A nanobody against an actinomycete YjbR protein

Target, YjbR protein from Actinomycetes: MPDRPDVPPALVERLRGLLRFPECHEEDAWTGVRWRVRKATVAHVFGGEDQLFRVTFRAEPQEVRAFEHLGHPYFRAGWGVDAVGVVLDGGTDWDEMAELLTDSYCIQAPRQLADAVDRPEPAG

Starting binder, a nanobody of 114 residues: QVQLVESGGGLVQAEGSLRLSCLVSGDQSGINMLGWYRQAPGKQREFVARILSRSKKLYADSVRGRFTISKDNSKKTLYLQMGSLQPEDTAVYYCRLRDGRIYWGQGTQVTVSS

In silico complex, binder last:
Amino acid sequence: MPDRPDVPPALVERLRGLLRFPECHEEDAWTGVRWRVRKATVAHVFGGEDQLFRVTFRAEPQEVRAFEHLGHPYFRAGWGVDAVGVVLDGGTDWDEMAELLTDSYCIQAPRQLADAVDRPEPAG
Amino acid sequence: QVQLVESGGGLVQAEGSLRLSCLVSGDQSGINMLGWYRQAPGKQREFVARILSRSKKLYADSVRGRFTISKDNSKKTLYLQMGSLQPEDTAVYYCRLRDGRIYWGQGTQVTVSS
């Protein structure tokens, strides 16, 4: 089995900047780095066997099939948990990523924490 | 706070077309999380379409190829162009915004007769 690459510190720092939400904590995972609010995972970045990095996050369950239909760079992250992932590369839309991660936080967090979140502005 | 007002529903014959509008008013930080949902009698509310980014849009399988979502940021309006309408598209259509909280419009009825 090919080894999965370690996530570069610069990529973690970029994602950290997008995940500055109330009570959202960064931690090392078995592979890569994840962010959680309470016991719920908001985001997880890790390397794949294809040597590309990817970030997974929560989406509304009804939207997961639509993400999957779009295909690359989106994928369905798991069997028992409705999560979406994005394969990261030079074409990654980081404004979109900010919105997707904000959505994930708002899904996972207690209501009062989610209500306090400022939404990122789209690039104009 | 945020208010969403849908319009453009009505009665249309099968294979017809309608355009729905959703006007967003009040305090909100962005509109990237705007989408359309619908609820047919006796069914759960279901996802229809959402704008993901400038060039990317999400559609439910049942409407892909027939419906087109779009927005006009200067008018703060989300649109749903519905084509090739069928009786199973009959539903109340709702605009939804997630901005910390979930906001729903009052809905607009679309009825497709055979």

All structures and changes in binding described here came from a computational model of the interface, and none was measured. Residues are numbered sequentially along each chain, without an antibody numbering scheme.

The site centred on two target helices, one bearing Glu63, Ala66, Phe67 and Leu70, the other Glu96, Glu99, Leu100 and Asp103, with Tyr74 on a nearby strand. In the starting binder, Leu52 and Leu58 of CDR2 covered the hydrophobic residues, while Arg50 formed salt bridges to target Glu63 and Asp103. The CDR3 arginines reached target Glu60 and Asp115.

Round 1. Leu58Met was computed to be negative for binding compared with the starting design. In this CDR2 position, methionine met the same target residues as leucine: Ala66, Phe67 and Leu70. The binder shifted, however, and its Asp99 lost contact with target Arg119. Branched leucine may have fitted the patch more snugly than flexible methionine, and it was retained.

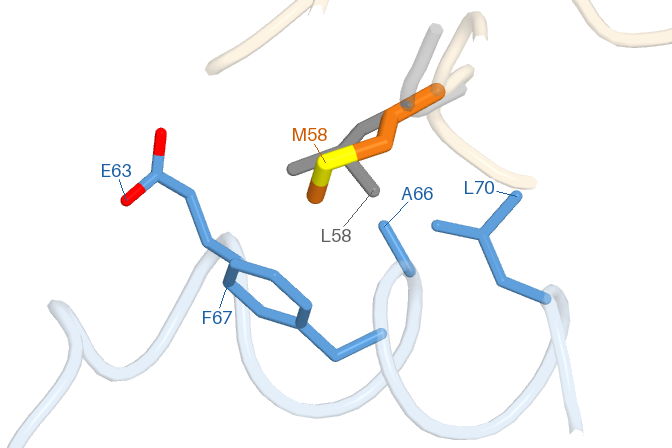
Leu58Met beside target Ala66, Phe67 and Leu70, with the old side chain gray, the new one orange and target residues blue. Throughout, dashed lines are the polar contacts of just the one model drawn; only those that persist from model to model count as bonds in the text.

Round 2. Given Asn32Lys/Leu52Tyr, the binder was predicted to bind far worse than the best design so far. In CDR1, Asn32 had rested against target Glu99 and Pro122, whereas lysine only grazed Glu99. Tyr52 kept leucine's contacts with target Phe67, Glu96 and Leu100 but lost Tyr74. The binder moved, breaking the salt bridges from its Lys56 to target Glu96 and its Arg96 to target Glu60. A polar hydroxyl may have suited the hydrophobic patch poorly, but either replacement could have been responsible, and both were dropped.

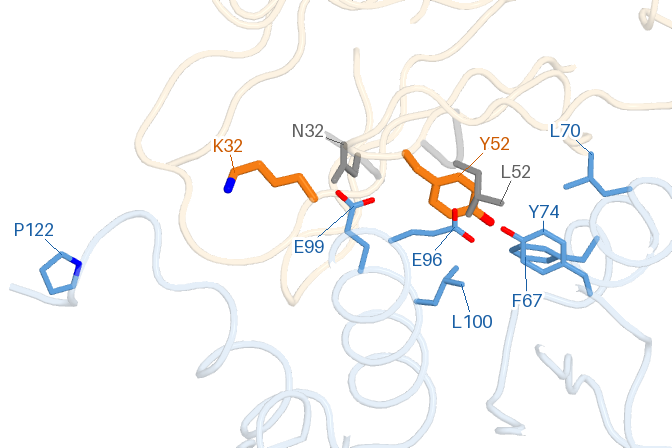
Asn32Lys/Leu52Tyr with target Phe67, Tyr74, Glu96, Glu99, Leu100 and Pro122.

Round 3. The Ser29Ala/Leu52Phe variant performed on par with the best design so far in the model. Alanine gave up a marginal CDR1 contact with target Arg119 and Glu121. Phe52 held target Phe67 and Leu100 but left Tyr74 and Glu96, while the backbone of binder Ser53 gained a hydrogen bond to target Glu99. A purely hydrophobic ring thus seemed tolerable at position 52, but the pair offered no advantage and was not kept.

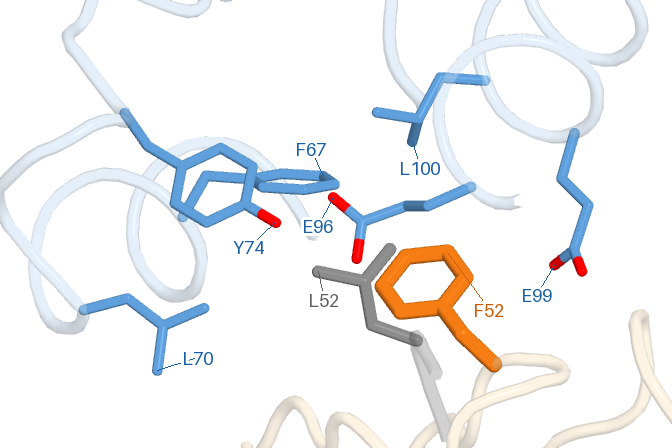
Leu52Phe with target Phe67, Tyr74, Glu96 and Leu100.

Round 4. The predicted outcome for Leu52Pro, relative to the best design so far, was a large loss. Leucine had reached target Phe67, Tyr74, Glu96 and Leu100, but with proline the binder could not be placed reliably. Proline is short, restricts the backbone and lacks an amide hydrogen, so it may have both removed packing and distorted CDR2. Leucine stayed.

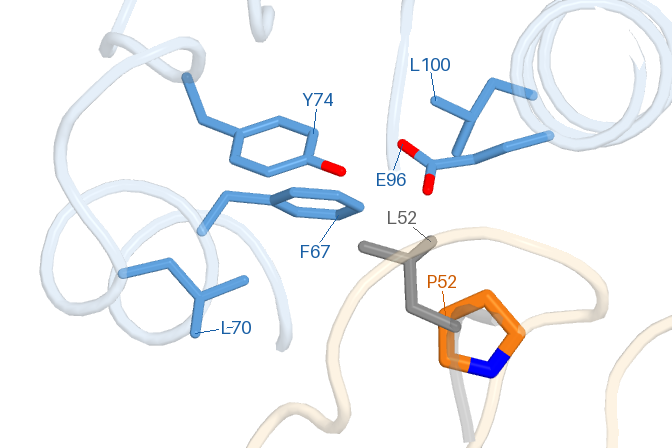
Leu52Pro laid onto the earlier design's pose, near target Phe67, Tyr74, Glu96 and Leu100.

Round 5. After Arg98Tyr/Arg101Lys, the binder showed a gain in predicted affinity over the best design so far. These CDR3 arginines had formed salt bridges to target Glu60 and Asp115, respectively. In a new orientation, Tyr98 lay along target Ala98, Glu99 and Thr102 and hydrogen-bonded to the threonine. Lys101 touched target Val117, although it also approached the like charge of Arg119. Binder Arg50 added a salt bridge to target Glu99, while Lys56 lost its bonds to target Tyr74 and Glu96. Seating a ring on the helix plausibly outweighed the lost ion pairs, though the replacements were not tested separately. Both were carried forward.

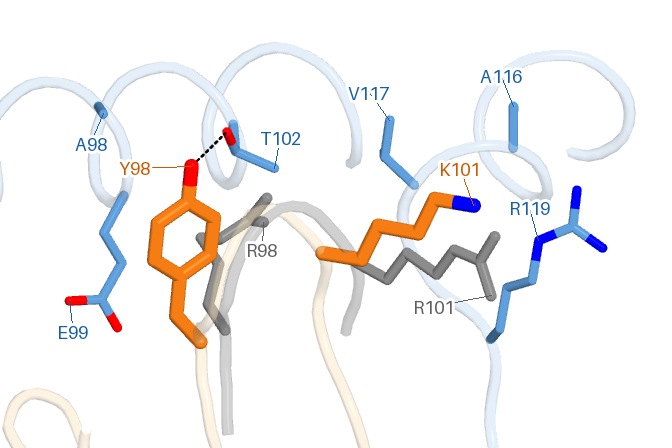
Arg98Tyr/Arg101Lys near target Ala98, Glu99, Thr102, Val117 and Arg119, with the old binder laid onto the new pose.

Round 6. Relative to the best design so far, Arg96His/Tyr98Arg made a poorer predicted binder. Arg96 of CDR3 had by now paired with target Glu99 and Asp103, whereas the shorter, largely neutral histidine made no lasting contact. Arg98 abandoned the tyrosine's site for salt bridges to target Glu60 and Asp103 and contacts with Cys106 and Ile107. The binder shifted, and its Arg50 lost target Glu99. The new ion pairs apparently did not compensate, and the variant was set aside.

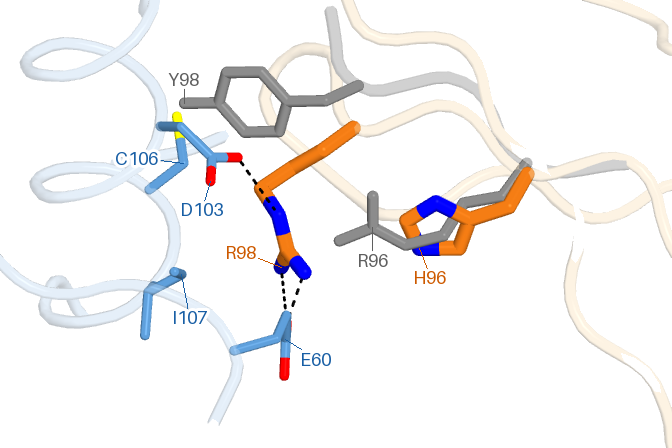
Arg96His/Tyr98Arg near target Glu60, Asp103, Cys106 and Ile107, with the old binder laid onto the new pose.

Round 7. Lys57Ile was computed to be positive for binding against the best design so far. Both side chains merely brushed target Leu70, so direct contact did not explain the gain. Nearby, however, binder Lys56 recovered its hydrogen bond to target Tyr74 and its salt bridge to Glu96, and binder Ser53 also met that glutamate. Isoleucine favors an extended backbone and may have steadied this part of CDR2. It was adopted.

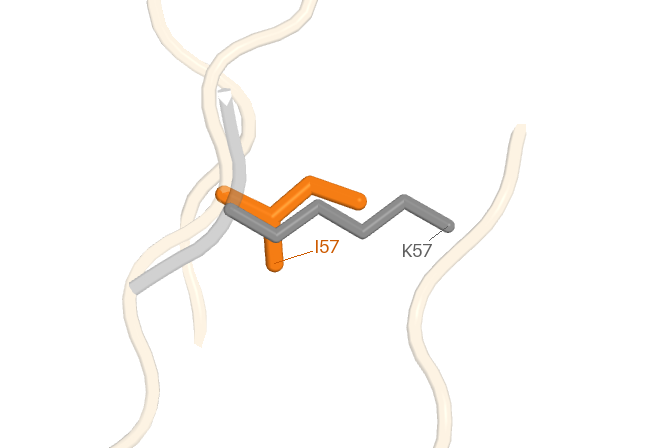
Lys57Ile, with no target residue close enough to be drawn.

Round 8. With Arg50His/Ile57Tyr, the binder was expected to bind worse than the best design so far. Arg50 had formed salt bridges to target Glu63, Glu99 and Asp103, but histidine managed only a hydrogen bond to Glu99. Tyr57, like isoleucine, scarcely reached target Leu70, and binder Arg54 lost its salt bridge to target Asp93. Removing a positive charge from the acidic cluster was the likelier cause, though it was not isolated. Neither replacement was kept.

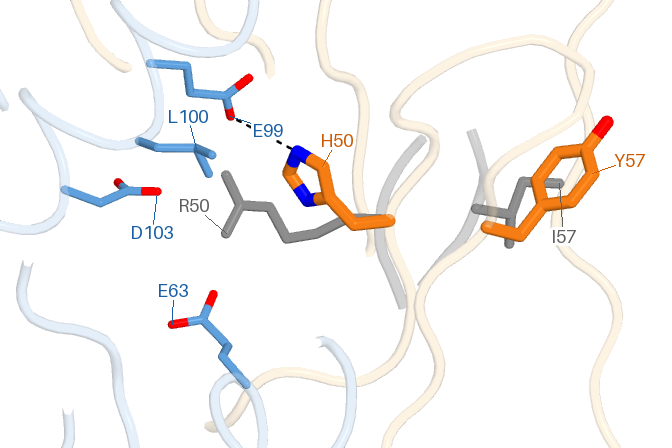
Arg50His/Ile57Tyr with target Glu63, Glu99, Leu100 and Asp103.

Round 9. The Met33Gly/Arg54Ser variant performed better in the model than the best design so far. Met33 of CDR1 had lain against target Asp95 and Glu99, whereas glycine only skimmed Glu99. In CDR2, Ser54 gave up arginine's salt bridge to target Asp93 but stayed against that residue and hydrogen-bonded to Glu96. Binder Ile31 now reached target Asp95, and Ser53 bonded to the backbone of target Asp95 and Glu96. Together, the smaller residues probably let the loops settle closer to the helix. Both were carried forward.

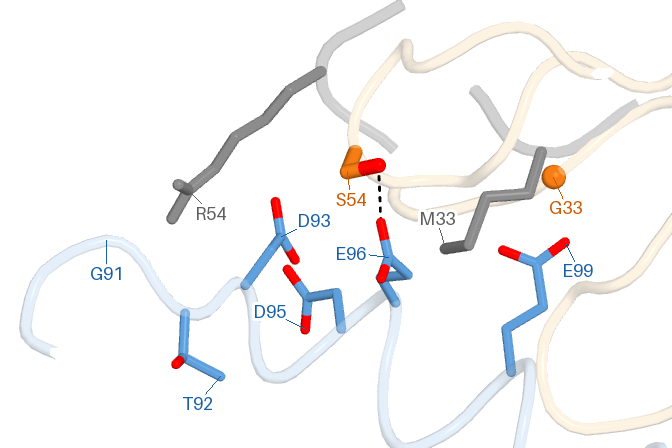
Met33Gly/Arg54Ser with target Asp93, Asp95, Glu96 and Glu99.

Round 10. For Leu52His/Leu58Ile, the computed outcome against the best design so far was a large loss. His52 kept leucine's contacts with target Phe67 and Glu96 and added Leu100, while Ile58 still covered target Ala66, Phe67 and Leu70. Binder Ile31 and Ser53 lost interactions with target Asp95. These modest changes hardly accounted for so large a drop. A polar ring among hydrophobic residues, or altered branching at position 58, may have been costly. Both leucines stayed.

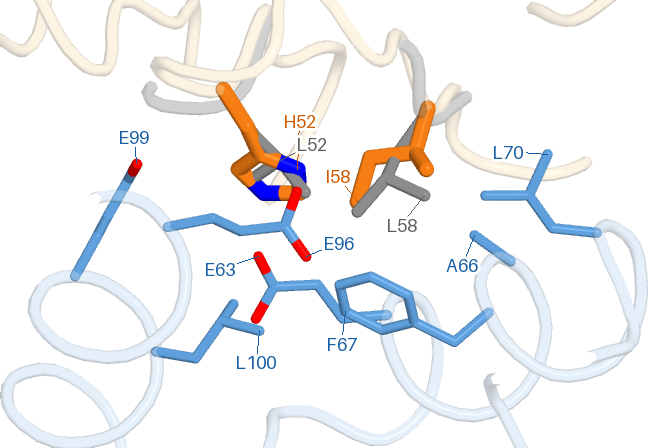
Leu52His/Leu58Ile with target Ala66, Phe67, Leu70, Glu96 and Leu100.

Round 11. After Ser53Val, the binder's predicted affinity matched that of the best design so far. Valine lost serine's side-chain hydrogen bonds to target Glu99 and to the backbone of Asp95 and Glu96. It instead nestled against these residues and preserved its own backbone bond to Glu99, while binder Lys56 formed a salt bridge to target Glu96. Packing apparently could substitute for the hydroxyl in this CDR2 position. With nothing gained, serine remained.

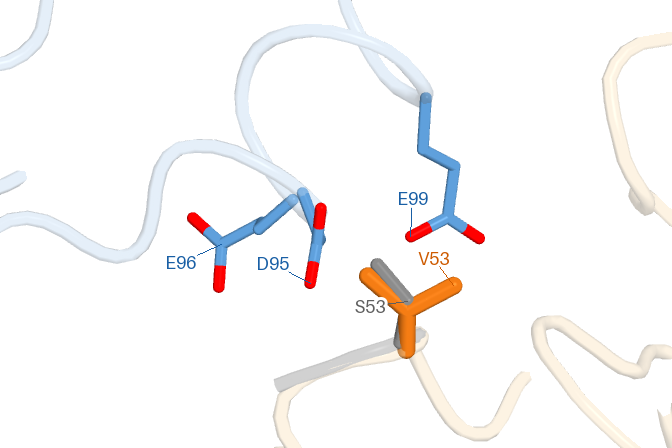
Ser53Val beside target Asp95, Glu96 and Glu99.

Round 12. Relative to the best design so far, Arg50Lys/Tyr103Val weakened predicted binding. Lys50 kept the salt bridges to target Glu63 and Asp103 but missed Glu99. In CDR3, Tyr103 had made no stable contact, and valine only grazed target Arg119. The binder's framework Tyr37 also lost its hydrogen bond to target Glu63. Arginine's broad guanidinium group may have served the acidic cluster better than lysine's amine, although the valine could also have contributed. The pair was dropped.

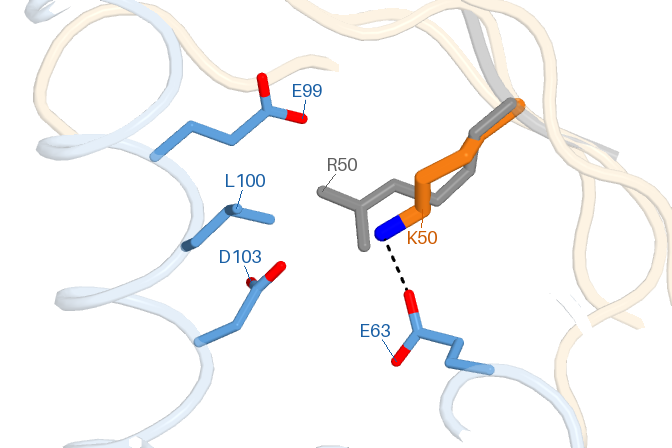
Arg50Lys among target Glu63, Glu99, Leu100 and Asp103.

Round 13. Ser53Thr/Ile102Leu was computed to be flat for binding against the best design so far. Threonine retained the hydrogen bonds to target Glu99 and the Glu96 backbone but lost Asp95. In CDR3, Leu102 kept isoleucine's contacts with target Thr102 and Asp118 and its backbone pairing with Val117, and it added contact with Cys106 and a backbone bond to Arg119. These conservative replacements seemed tolerated, but the extra contacts brought no net benefit, and neither was adopted.

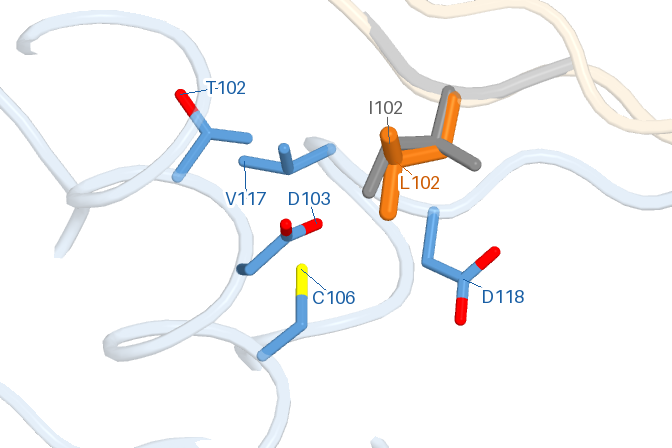
Ile102Leu near target Thr102, Cys106, Val117 and Asp118.

Round 14. Given Ser54His/Tyr59Leu, the binder was expected to bind worse than the best design so far. Histidine lost serine's hydrogen bond to target Glu96 and only brushed Asp93. Position 59 of CDR2 remained marginal to target Ala66 with either side chain. Binder Ile31 and Ser53 both left target Asp95, with Ser53 turning to Asp93. A ring at position 54 may have held the loop away from the helix, though Leu59 could not be excluded. Both were discarded.

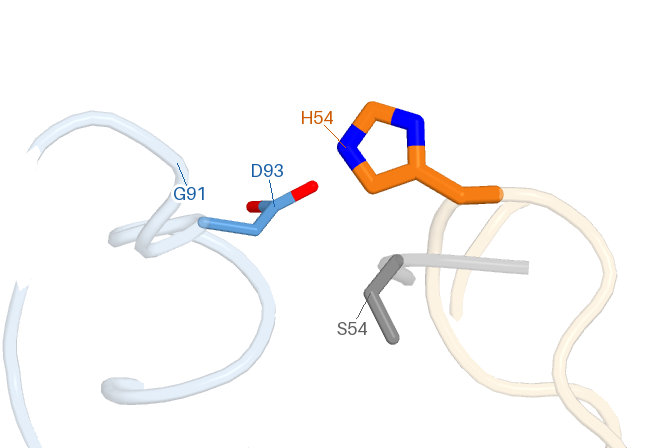
Ser54His near target Gly91 and Asp93, with the old binder laid onto the new pose.

Round 15. The Ser53Val/Tyr98Trp variant was modelled as performing level with the best design so far. Val53 again traded side-chain hydrogen bonds for packing along target Asp95, Glu96 and Glu99. Trp98 covered target Glu99 and Thr102, as tyrosine did in this design, and added Ala98 and a hydrogen bond to Thr102. Since Ser53Val alone had been neutral, the two aromatic residues appeared interchangeable. Serine and tyrosine were retained.

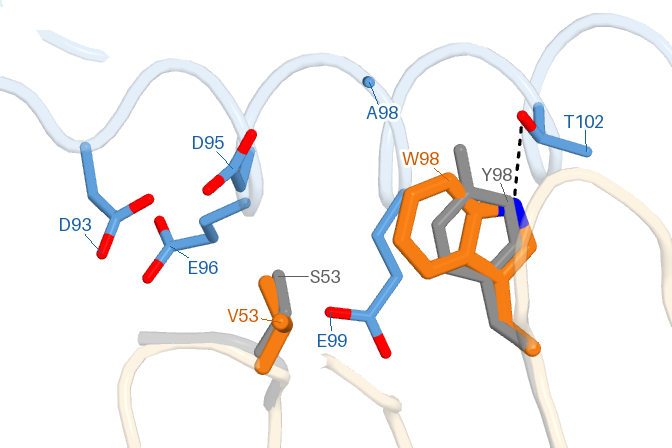
Ser53Val/Tyr98Trp with target Asp95, Glu96, Ala98, Glu99 and Thr102.

Round 16. The predicted outcome for Tyr98Glu was a loss against the best design so far. Glutamate still touched target Glu99 and Thr102, but it placed a negative charge close to target Glu99 and Asp103. Framework Phe47 of the binder also lost target Ala66. Repulsion and the missing ring probably both counted, and tyrosine stayed.

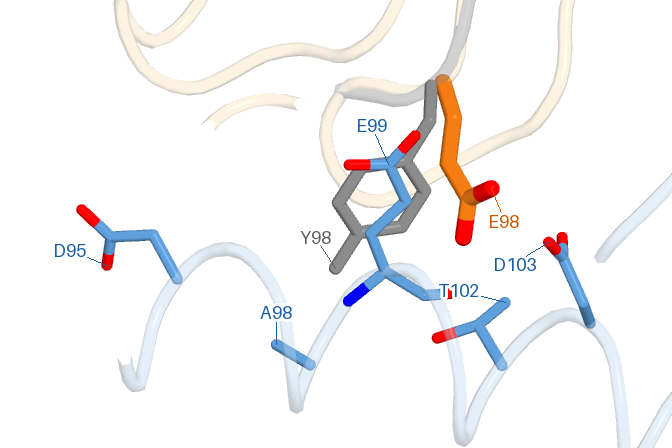
Tyr98Glu beside target Glu99, Thr102 and Asp103.

Round 17. After Gly33Asn/Ser54Tyr, predicted affinity fell far below that of the best design so far. Asn33 made a hydrogen bond to target Glu99, which glycine had only skimmed. Tyr54, however, lost Ser54's hold on target Glu96 and scarcely met Asp93. As in round 14, binder Ile31 and Ser53 parted from target Asp95. Restoring bulk at the positions trimmed in round 9 probably undid their close fit, and the pair was rejected.

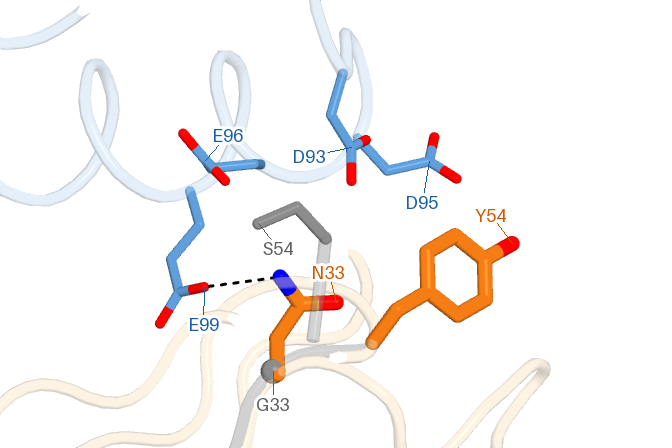
Gly33Asn/Ser54Tyr near target Asp93, Asp95, Glu96 and Glu99, with the old binder laid onto the new pose.

Round 18. Relative to the best design so far, Arg50Lys/Leu52Trp made a poorer binder in the model. This time Lys50 kept all of arginine's salt bridges. Trp52 retained leucine's contacts with target Phe67 and Glu96 and added a hydrogen bond to Glu99. Elsewhere, binder Ile31 and Ser53 lost interactions with target Asp95, and Phe47 lost target Ala66. The large indole may have displaced its neighbours, but lysine had also featured in the loss in round 12. Neither was kept.

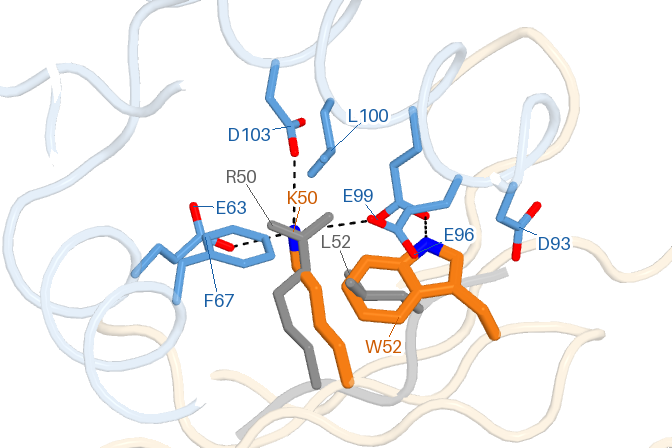
Arg50Lys/Leu52Trp with target Glu63, Phe67, Glu96, Glu99 and Asp103.

The best design overall was that of round 9, carrying Met33Gly/Arg54Ser/Lys57Ile/Arg98Tyr/Arg101Lys. It was predicted to bind far better than the starting design, and its interface was modelled with confidence.

Final binder: QVQLVESGGGLVQAEGSLRLSCLVSGDQSGINGLGWYRQAPGKQREFVARILSSSKILYADSVRGRFTISKDNSKKTLYLQMGSLQPEDTAVYYCRLYDGKIYWGQGTQVTVSS

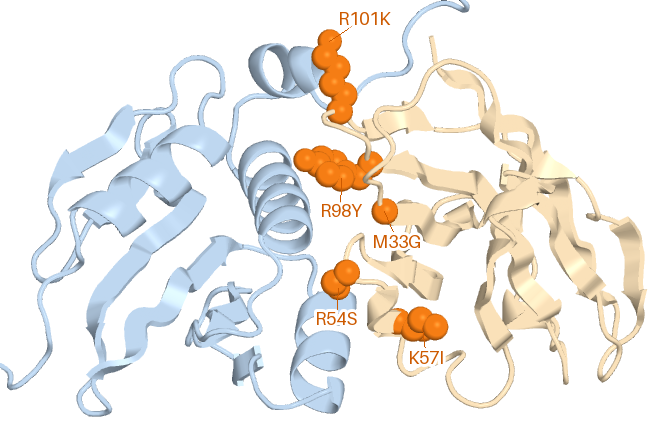
The whole final complex, with the target pale blue, the binder pale orange and the side chains that differ from the start as orange spheres.

The predictions favored a binder that matched both the acidic and the hydrophobic parts of this site. Binder Arg50 engaged target Glu63, Glu99 and Asp103, supported by Arg96 at Asp103. Leu52 and Leu58 covered the patch around target Phe67, and Lys56 bonded to target Tyr74. An aromatic residue at binder position 98, tyrosine or tryptophan, suited target Glu99 and Thr102. Small residues at binder positions 33 and 54 were favored together near target Asp93 to Glu99, while position 53 accepted serine, threonine or valine. Isoleucine at 57 seemed to help indirectly. At the edges, binder Lys101 and Ile102 met target Val117 and Asp118, and framework Tyr37, Glu46, Phe47 and Asp61 held the target helix from Gln62 to Ala66.

The clearest things to avoid, each predicted to be harmful on its own, were proline at binder position 52, methionine at 58 and glutamate at 98. On weaker evidence from paired replacements, the predictions also disfavored replacing Arg50 or Arg96, placing a ring at 54, and putting tyrosine, histidine or tryptophan at 52, where phenylalanine appeared tolerable.